# Recognizing a charged helical surface on hemerythrin

This site on hemerythrin asks an antibody to cover helices and loops where charged side chains lie among small nonpolar ones. Burying nonpolar surface is generally favorable, but polar groups stripped of water need new partners.

Target sequence: MPSTTATRSTAVRKSSTKASPRTPDAVTLLRADHKKVSDLFDQFEKSRSTAKKRQLVAQICQELTVHAQVEEEIFYPEVQAALRDKELVPEAKVEHQSIKDLIAAVEGVEPYGEDYDAKVKVMSEWVKHHVKEEQNEMFPKAKKSKLDLVELGQRLQSRKDELLAQYPTSH

Starting antibody Fv: VH: QVQLVQSGAEVKKPGASVKVSCKAFGYTFTSFNIHWVRQAPGQGLEWVGWINTDNGNTNYAQKFQGRVTMTRDTSISTAYMELSRLRSDDTAVYYCARQGWLPGRLNIWGQGTMVTVSS VL: DIQMTQSPSSVSASVGDRVTIACRASESIYLSLNWYQQRPGKAPQLLIYAASNLQSGVPSRFSGSGSGTDFTLTINSLQPEDFATYYCQQSNYQRSTFGGGTKLEIK

Predicted starting complex, target first:
Amino acid sequence: MPSTTATRSTAVRKSSTKASPRTPDAVTLLRADHKKVSDLFDQFEKSRSTAKKRQLVAQICQELTVHAQVEEEIFYPEVQAALRDKELVPEAKVEHQSIKDLIAAVEGVEPYGEDYDAKVKVMSEWVKHHVKEEQNEMFPKAKKSKLDLVELGQRLQSRKDELLAQYPTSH
Amino acid sequence: QVQLVQSGAEVKKPGASVKVSCKAFGYTFTSFNIHWVRQAPGQGLEWVGWINTDNGNTNYAQKFQGRVTMTRDTSISTAYMELSRLRSDDTAVYYCARQGWLPGRLNIWGQGTMVTVSS
Amino acid sequence: DIQMTQSPSSVSASVGDRVTIACRASESIYLSLNWYQQRPGKAPQLLIYAASNLQSGVPSRFSGSGSGTDFTLTINSLQPEDFATYYCQQSNYQRSTFGGGTKLEIK
């Protein structure tokens, strides 16, 4: 019961650290998330199957939602503090809101018709814009900072796992 | 049009059980968890638990452990909540609600089912 | 389970007023805090999720802030339709809890 409110320090246990892949640093982890979503958007654009489109949109929305959440909870506060940033993080959060609005527009909607495809296309373009700004501006500055990106990556992965545990497993 | 439609009001005696249904329309039922929230007359909202509609896993508030059972039937897109060994203080409106892509964000609510427990 | 303390339990205000409602968690919940509005006889409706994000269709006079344990819902320039009961809800991990509610009444 009380343990459900704690991260459980799963990363602290390191029970499988020797046999498991090392957690990437924060920037590497976030870039991997960006690539995964980009690949999913490409698959959606090529798909003609309603069932496949439904699965892809579910994956995209889940990935984007969890990605944005861990950034806002953990990554952005650390970056903002380390860089004394007054511009990049606030802008990124506004872009997150635009993406969240587009996610909401497709939530629970059946994936057919040109309006649906247009919503997903617009979402992909906003995501590309946001990713470009992070990867070209924020991430390089984070890498040059005093942040312990390896430690931060471990925190991001642990929180991501917690959030994902509440989602349905099928898509 | 996404919506959740619940079964009708129930009147029960103490010691009995009640099973409330929640049928989903307009979306893929197995994509989102269903939560149950109750509200006694004149009181606040009280979270009862959730069910993962895909695999059937549940999580209940500690207060309801041992008395509540949540199930679903994916073939008819319906979630159920059964509360046993009813007491008068179980009198409440019982809501089902669907979370969205963010855990616990309850963005679609059923109309509520009044359950009255009286001797 | 994480306890949510909501204050005040009620507030009287006039159309056009600014109202602030507070919610405190017994331990850190990061940004996993949602706000709901419930009009008499109706199901609750989501207003704000993840502390500060407006749900689609919610007027911009509603705003949320906070992180960790202390959160605030602010309603600027109250309208007649805003007289309702407001609930916070934590959704941090596995189990959720609601605050006790704040009834907003017309003065």

All structures and binding effects here are computed, not measured, and may be mistaken. Antibody residues are marked VH or VL and numbered sequentially along each chain; unmarked residues belong to the target.

In the starting model, VH W101 lies against A58, C61, I103 and E107, while VH R98, R105 and N107 surround E107 with polar partners. Each candidate is made from the best design so far and compared with it.

## 1. VH 105 and VL 49

R to L at position 105 in CDR-H3, with Y to D at VL framework position 49, is predicted to diminish binding. VL D49 forms a salt bridge with K100, which the tyrosine only grazed, but VH L105 gives up the bridge to E107. The exchange appears unfavorable, although neither mutation is tested alone.

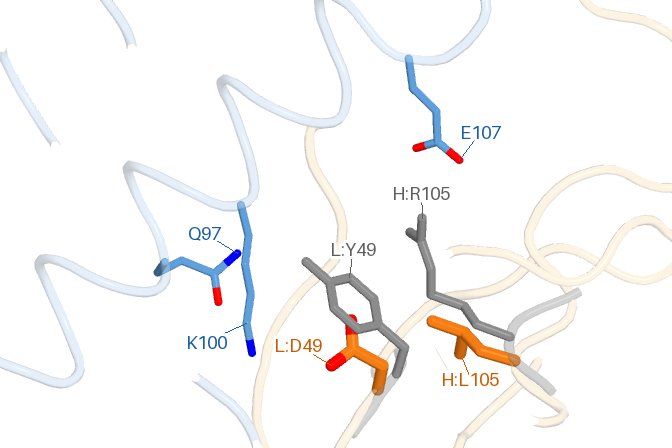
VL Y49D and VH R105L near Q97, K100 and E107, with old side chains gray, new ones orange and target residues blue. In every panel, a dashed line is a polar contact in that particular model; a bond that most other predictions lack is treated as absent in the text.

## 2. VH 31 and 32

In CDR-H1, S to M at position 31 and F to R at position 32 together rank far worse. Originally VH S31 skims P168 and VH F32 rests against E107. The candidate cannot be placed reliably on the target, so its contacts offer no explanation.

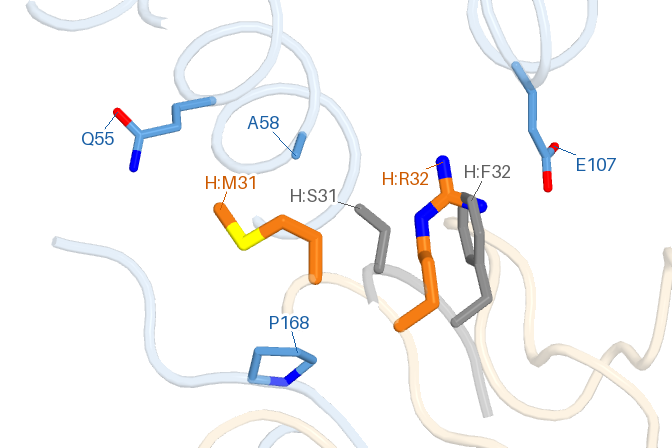
VH S31M and F32R with Q55, A58, E107 and P168.

## 3. VH 99 and VL 49

Q to H at position 99 in CDR-H3, with Y to D at VL position 49, is predicted to be severely damaging. Both original residues make only glancing contact, VH Q99 with Q166 and Y167, and VL Y49 with Q97 and K100. No dependable binding geometry emerges, leaving the cause open.

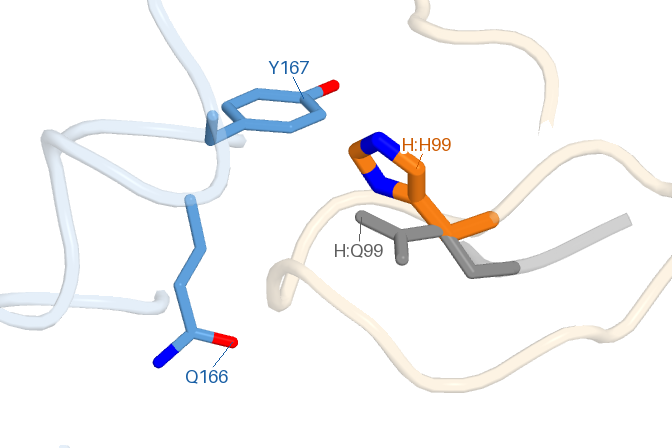
VH Q99H with Q166 and Y167.

## 4. VH 100 and VL 93

G to H at position 100 in CDR-H3 and Y to T at position 93 in CDR-L3 give a far poorer predicted binder. Beforehand, VH G100 sits near E107 and Y167, and VL Y93 leans on E162. Crowding at the glycine site or lost aromatic packing could be responsible, but the new model is too uncertain to tell.

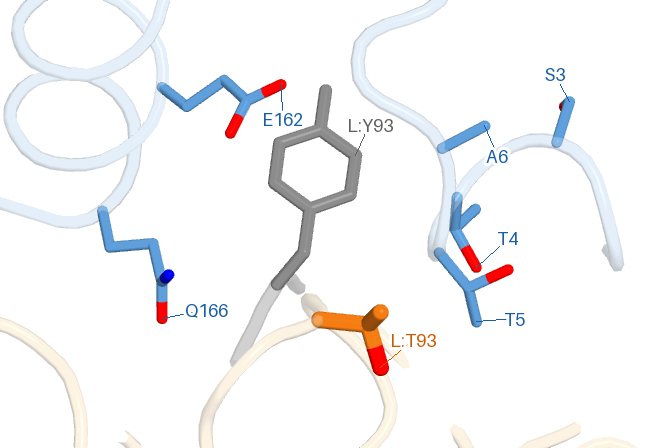
VL Y93T, laid onto the earlier design's pose, with target residues including E162 and Q166.

## 5. VH 103

P to W at position 103 in CDR-H3 is predicted to stabilize the complex. Whereas the proline touches Q166 and Y167, the tryptophan lies across T65, A68, Q69, E72 and K100. Its broad ring probably suits this patch of small residues and longer side-chain stems. Nearby, VH L102 gains contact with A104, and VH W101 adds a backbone hydrogen bond with T65. The mutation is carried forward.

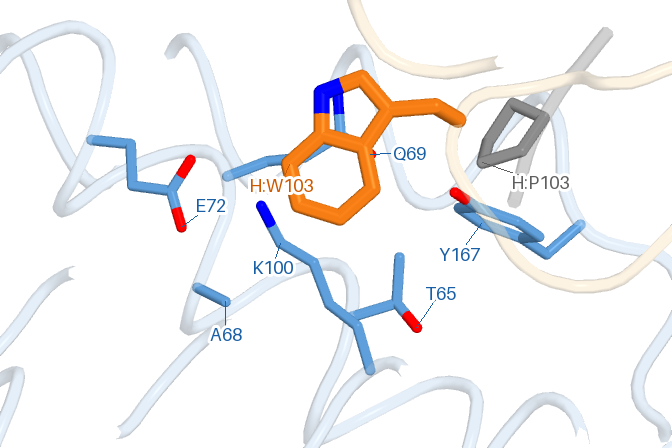
VH P103W, with the old binder laid onto the new pose, among T65, A68, Q69, E72, K100 and Y167.

## 6. VL 32

S to W at position 32 in CDR-L1 is predicted to destabilize the complex greatly. The serine only brushes Q69, E73 and R159; the tryptophan presses against Q69 and L163 and hydrogen-bonds to E73. However, VH W103 loses A68 and E72, and VH W101 loses its bond to T65, suggesting that the new ring competes with CDR-H3 for space.

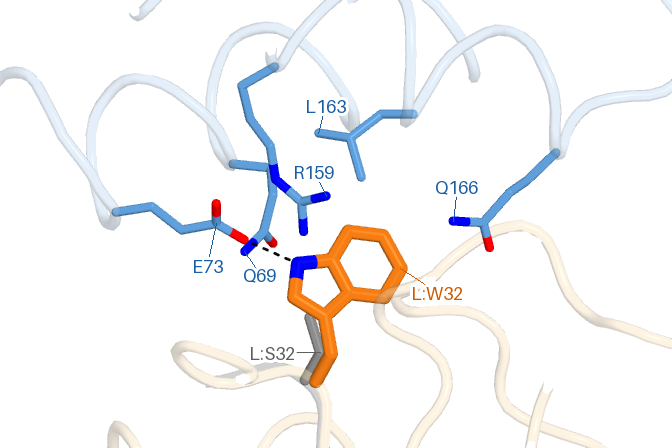
VL S32W with Q69, E73, R159, L163 and Q166.

## 7. VH 98

R to I at position 98 in CDR-H3 is predicted to be tolerated, with little change in rank. A salt bridge to E107 disappears, and isoleucine finds no lasting partner. VH R105 and N107 may suffice to satisfy the carboxylate. The best design so far keeps arginine.

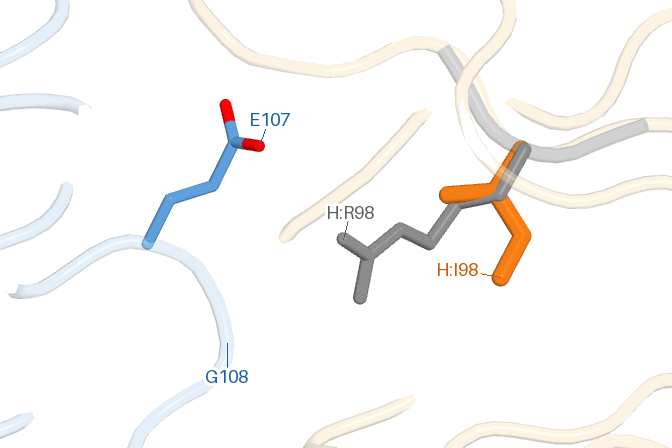
VH R98I with E107 and G108.

## 8. VH 32

F to H at position 32 in CDR-H1 ranks about the same. The smaller ring stays against E107 but no longer covers G108, so that contact seems dispensable here. Phenylalanine is retained.

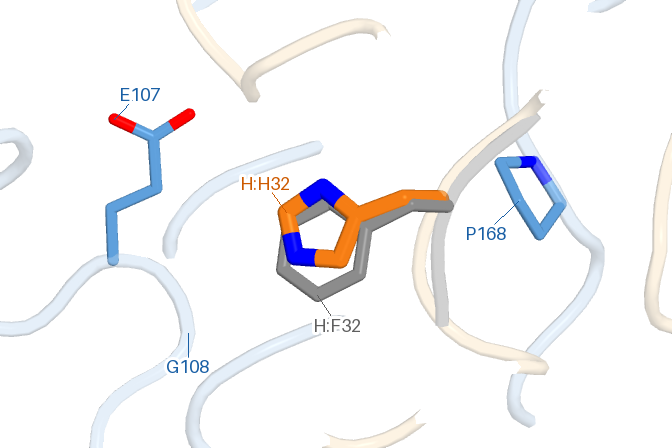
VH F32H with E107, G108 and P168.

## 9. VH 54 and VL 53

D to N at position 54 in CDR-H2, with N to S at position 53 in CDR-L2, is predicted to boost binding. Where the aspartate hardly reaches P168, VH N54 rests on it and hydrogen-bonds to its backbone. An amide can donate to a carbonyl as a carboxylate cannot, which may contribute. VL S53 preserves the hydrogen bond to Q97. Both mutations are kept, their separate effects unknown.

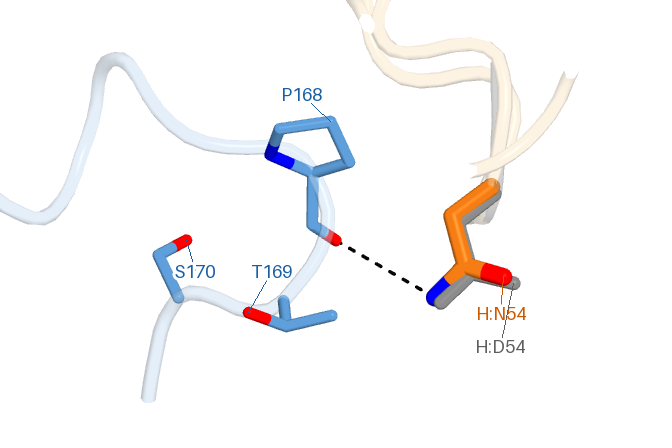
VH D54N with P168, T169 and S170.

## 10. VH 32 and 100

F to Y at position 32 in CDR-H1 and G to N at position 100 in CDR-H3 are predicted to diminish binding sharply. VH Y32 trades packing for a hydrogen bond to the G108 backbone, and VH N100 bonds to E107. Meanwhile, E107 loses VH R98 and N107, and R54 loses its bond to VH T28. The new bonds apparently disrupt a more favorable network.

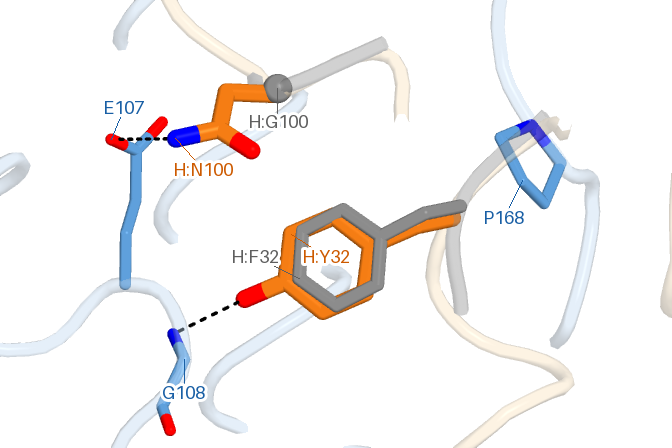
VH F32Y and G100N with E107, G108 and P168.

## 11. VH 101

W to Y at position 101 in CDR-H3 is predicted to be roughly neutral. Tyrosine keeps the packing against A58, C61 and E107 and the backbone hydrogen bonds with E107 and Y167, while exchanging packing on V57 and Y167 for I103. Either ring seems adequate here, and tryptophan stays.

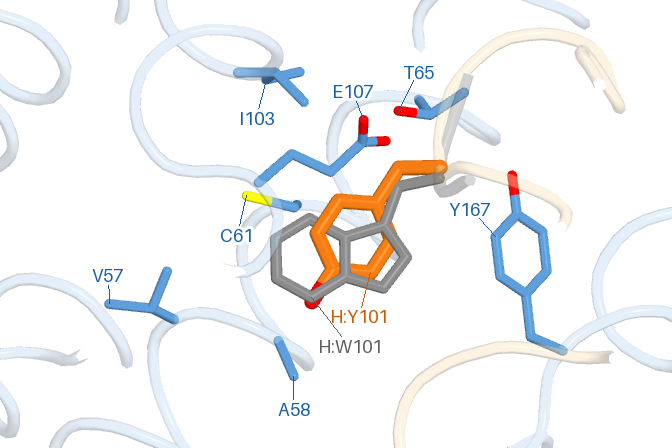
VH W101Y with V57, A58, C61, I103, E107 and Y167.

## 12. VL 53

S to R at position 53 in CDR-L2 yields a poorer predicted binder. Arginine keeps the hydrogen bond to Q97, lies against that residue and adds a salt bridge to D101, while VH W101 loses packing with Y167. The contacts do not clearly explain the decline; immobilizing and desolvating arginine may cost more than the bridge returns.

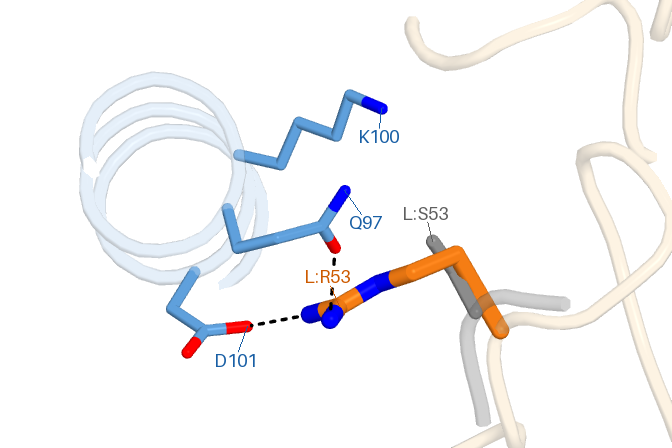
VL S53R with Q97, K100 and D101.

## 13. VH 31

S to L at position 31 in CDR-H1 is predicted to be advantageous. Serine scarcely meets A58 and P168, whereas leucine settles against R54 and A58, plausibly covering the arginine's hydrocarbon stem and the alanine's methyl group. This candidate becomes the best design so far.

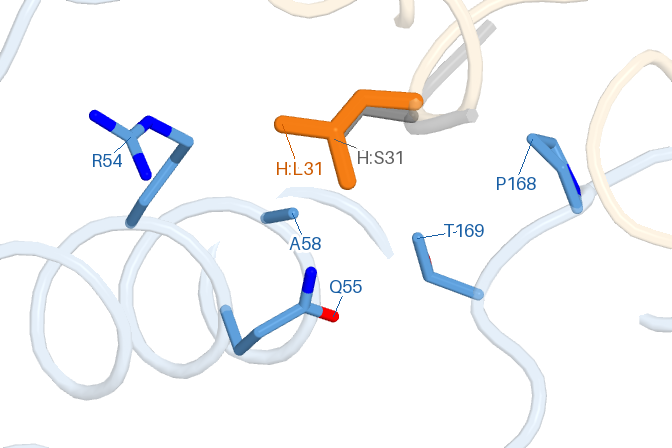
VH S31L with R54, Q55, A58, P168 and T169.

## 14. VH 32 and 105

F to H at position 32 in CDR-H1, with R to K at position 105 in CDR-H3, ranks worse. VH H32 again lets go of G108, and VH K105 fails to maintain the salt bridge to E107. Since histidine alone was tolerated earlier, suspicion falls on the missing guanidinium group, though a joint effect is possible.

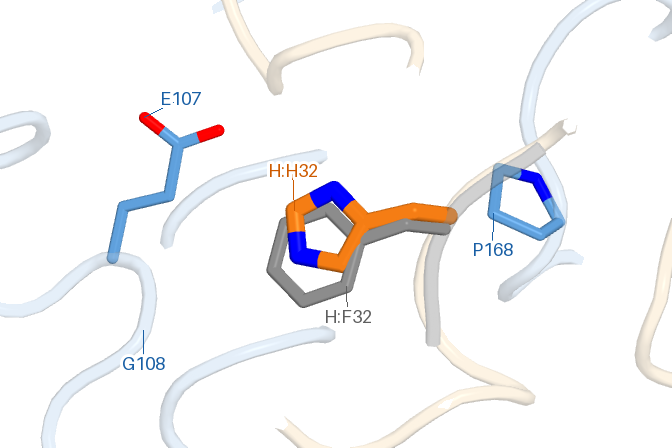
VH F32H with E107, G108 and P168.

## 15. VH 32 and 101

F to H at position 32 in CDR-H1, with W to Y at position 101 in CDR-H3, is predicted to destabilize the complex. The smaller rings give up G108 and V57, although VH Y101 gains I103, and VH T28 loses a hydrogen bond to E110. Each mutation was tolerated alone in an earlier design, so small losses may be adding up.

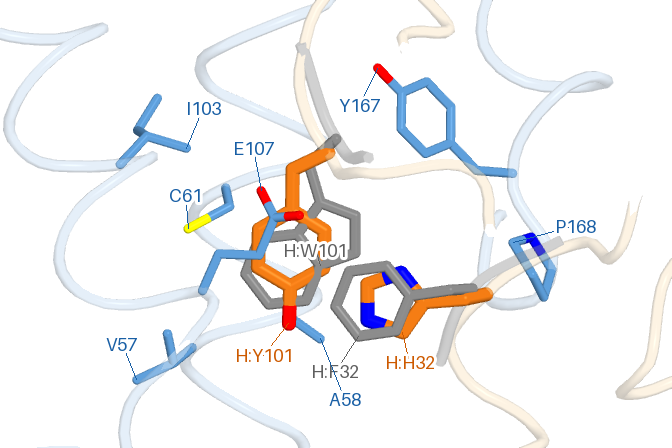
VH F32H and W101Y with V57, A58, C61, I103, E107, Y167 and P168.

## 16. VL 32 and 53

S to D at position 32 in CDR-L1 and S to Y at position 53 in CDR-L2 are predicted to be damaging. VL D32 keeps the bond to Q69 and pairs with R159, but sits near the like-charged E73, while VL N92 loses a bond to R159. VL Y53 swaps the Q97 hydrogen bond for one to K100 and lies against both. Repulsion may outweigh these gains, though neither mutation is isolated.

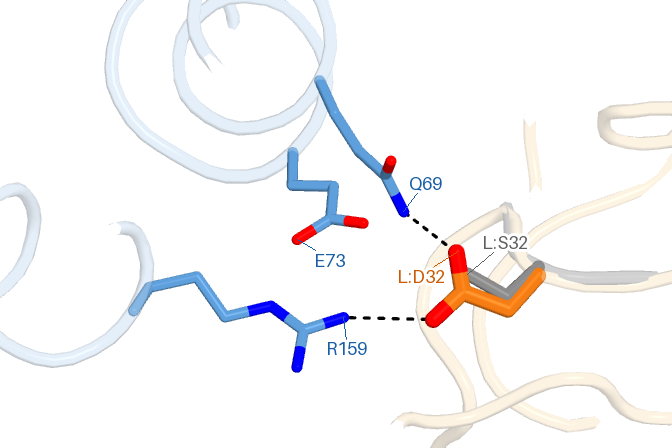
VL S32D with Q69, E73 and R159.

## What this surface asks of a binder

Candidate 13 is the best overall and ranks far better than the start. It carries VH L31, N54 and W103, together with VL S53.

Final sequence: VH: QVQLVQSGAEVKKPGASVKVSCKAFGYTFTLFNIHWVRQAPGQGLEWVGWINTNNGNTNYAQKFQGRVTMTRDTSISTAYMELSRLRSDDTAVYYCARQGWLWGRLNIWGQGTMVTVSS VL: DIQMTQSPSSVSASVGDRVTIACRASESIYLSLNWYQQRPGKAPQLLIYAASSLQSGVPSRFSGSGSGTDFTLTINSLQPEDFATYYCQQSNYQRSTFGGGTKLEIK

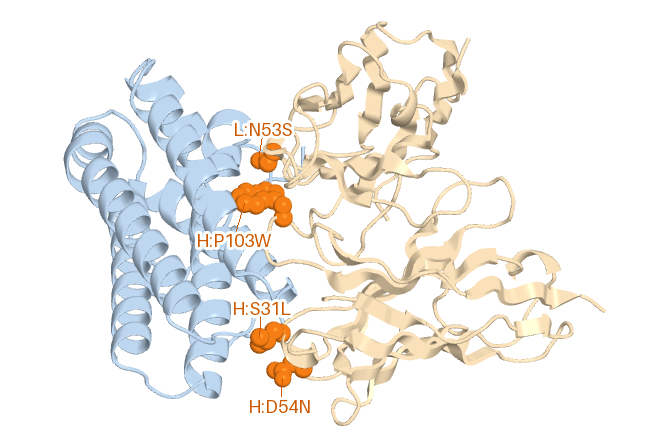
The final complex, with the target pale blue, the binder pale orange and side chains that differ from the start as orange spheres.

The predictions favor a hydrophobic CDR-H3 laid across the helices, with an aromatic ring at VH 101 and tryptophan at VH 103 flanking VH L102. They also favor polar partners around E107, where VH R105 appears harder to spare than VH R98. At the rim, the preferred design has leucine at VH 31 against R54 and A58, phenylalanine at VH 32, and a hydrogen-bond donor at VH 54 for the P168 backbone.

Small residues fare best in the models at VL 32, VL 53 and VH 100, although that glycine is only replaced alongside other mutations. The predictions discourage bulk that crowds CDR-H3, an acid beside E73, and shrinking the rings at VH 32 and 101 together. An added salt bridge or hydrogen bond must be weighed against the contacts it displaces.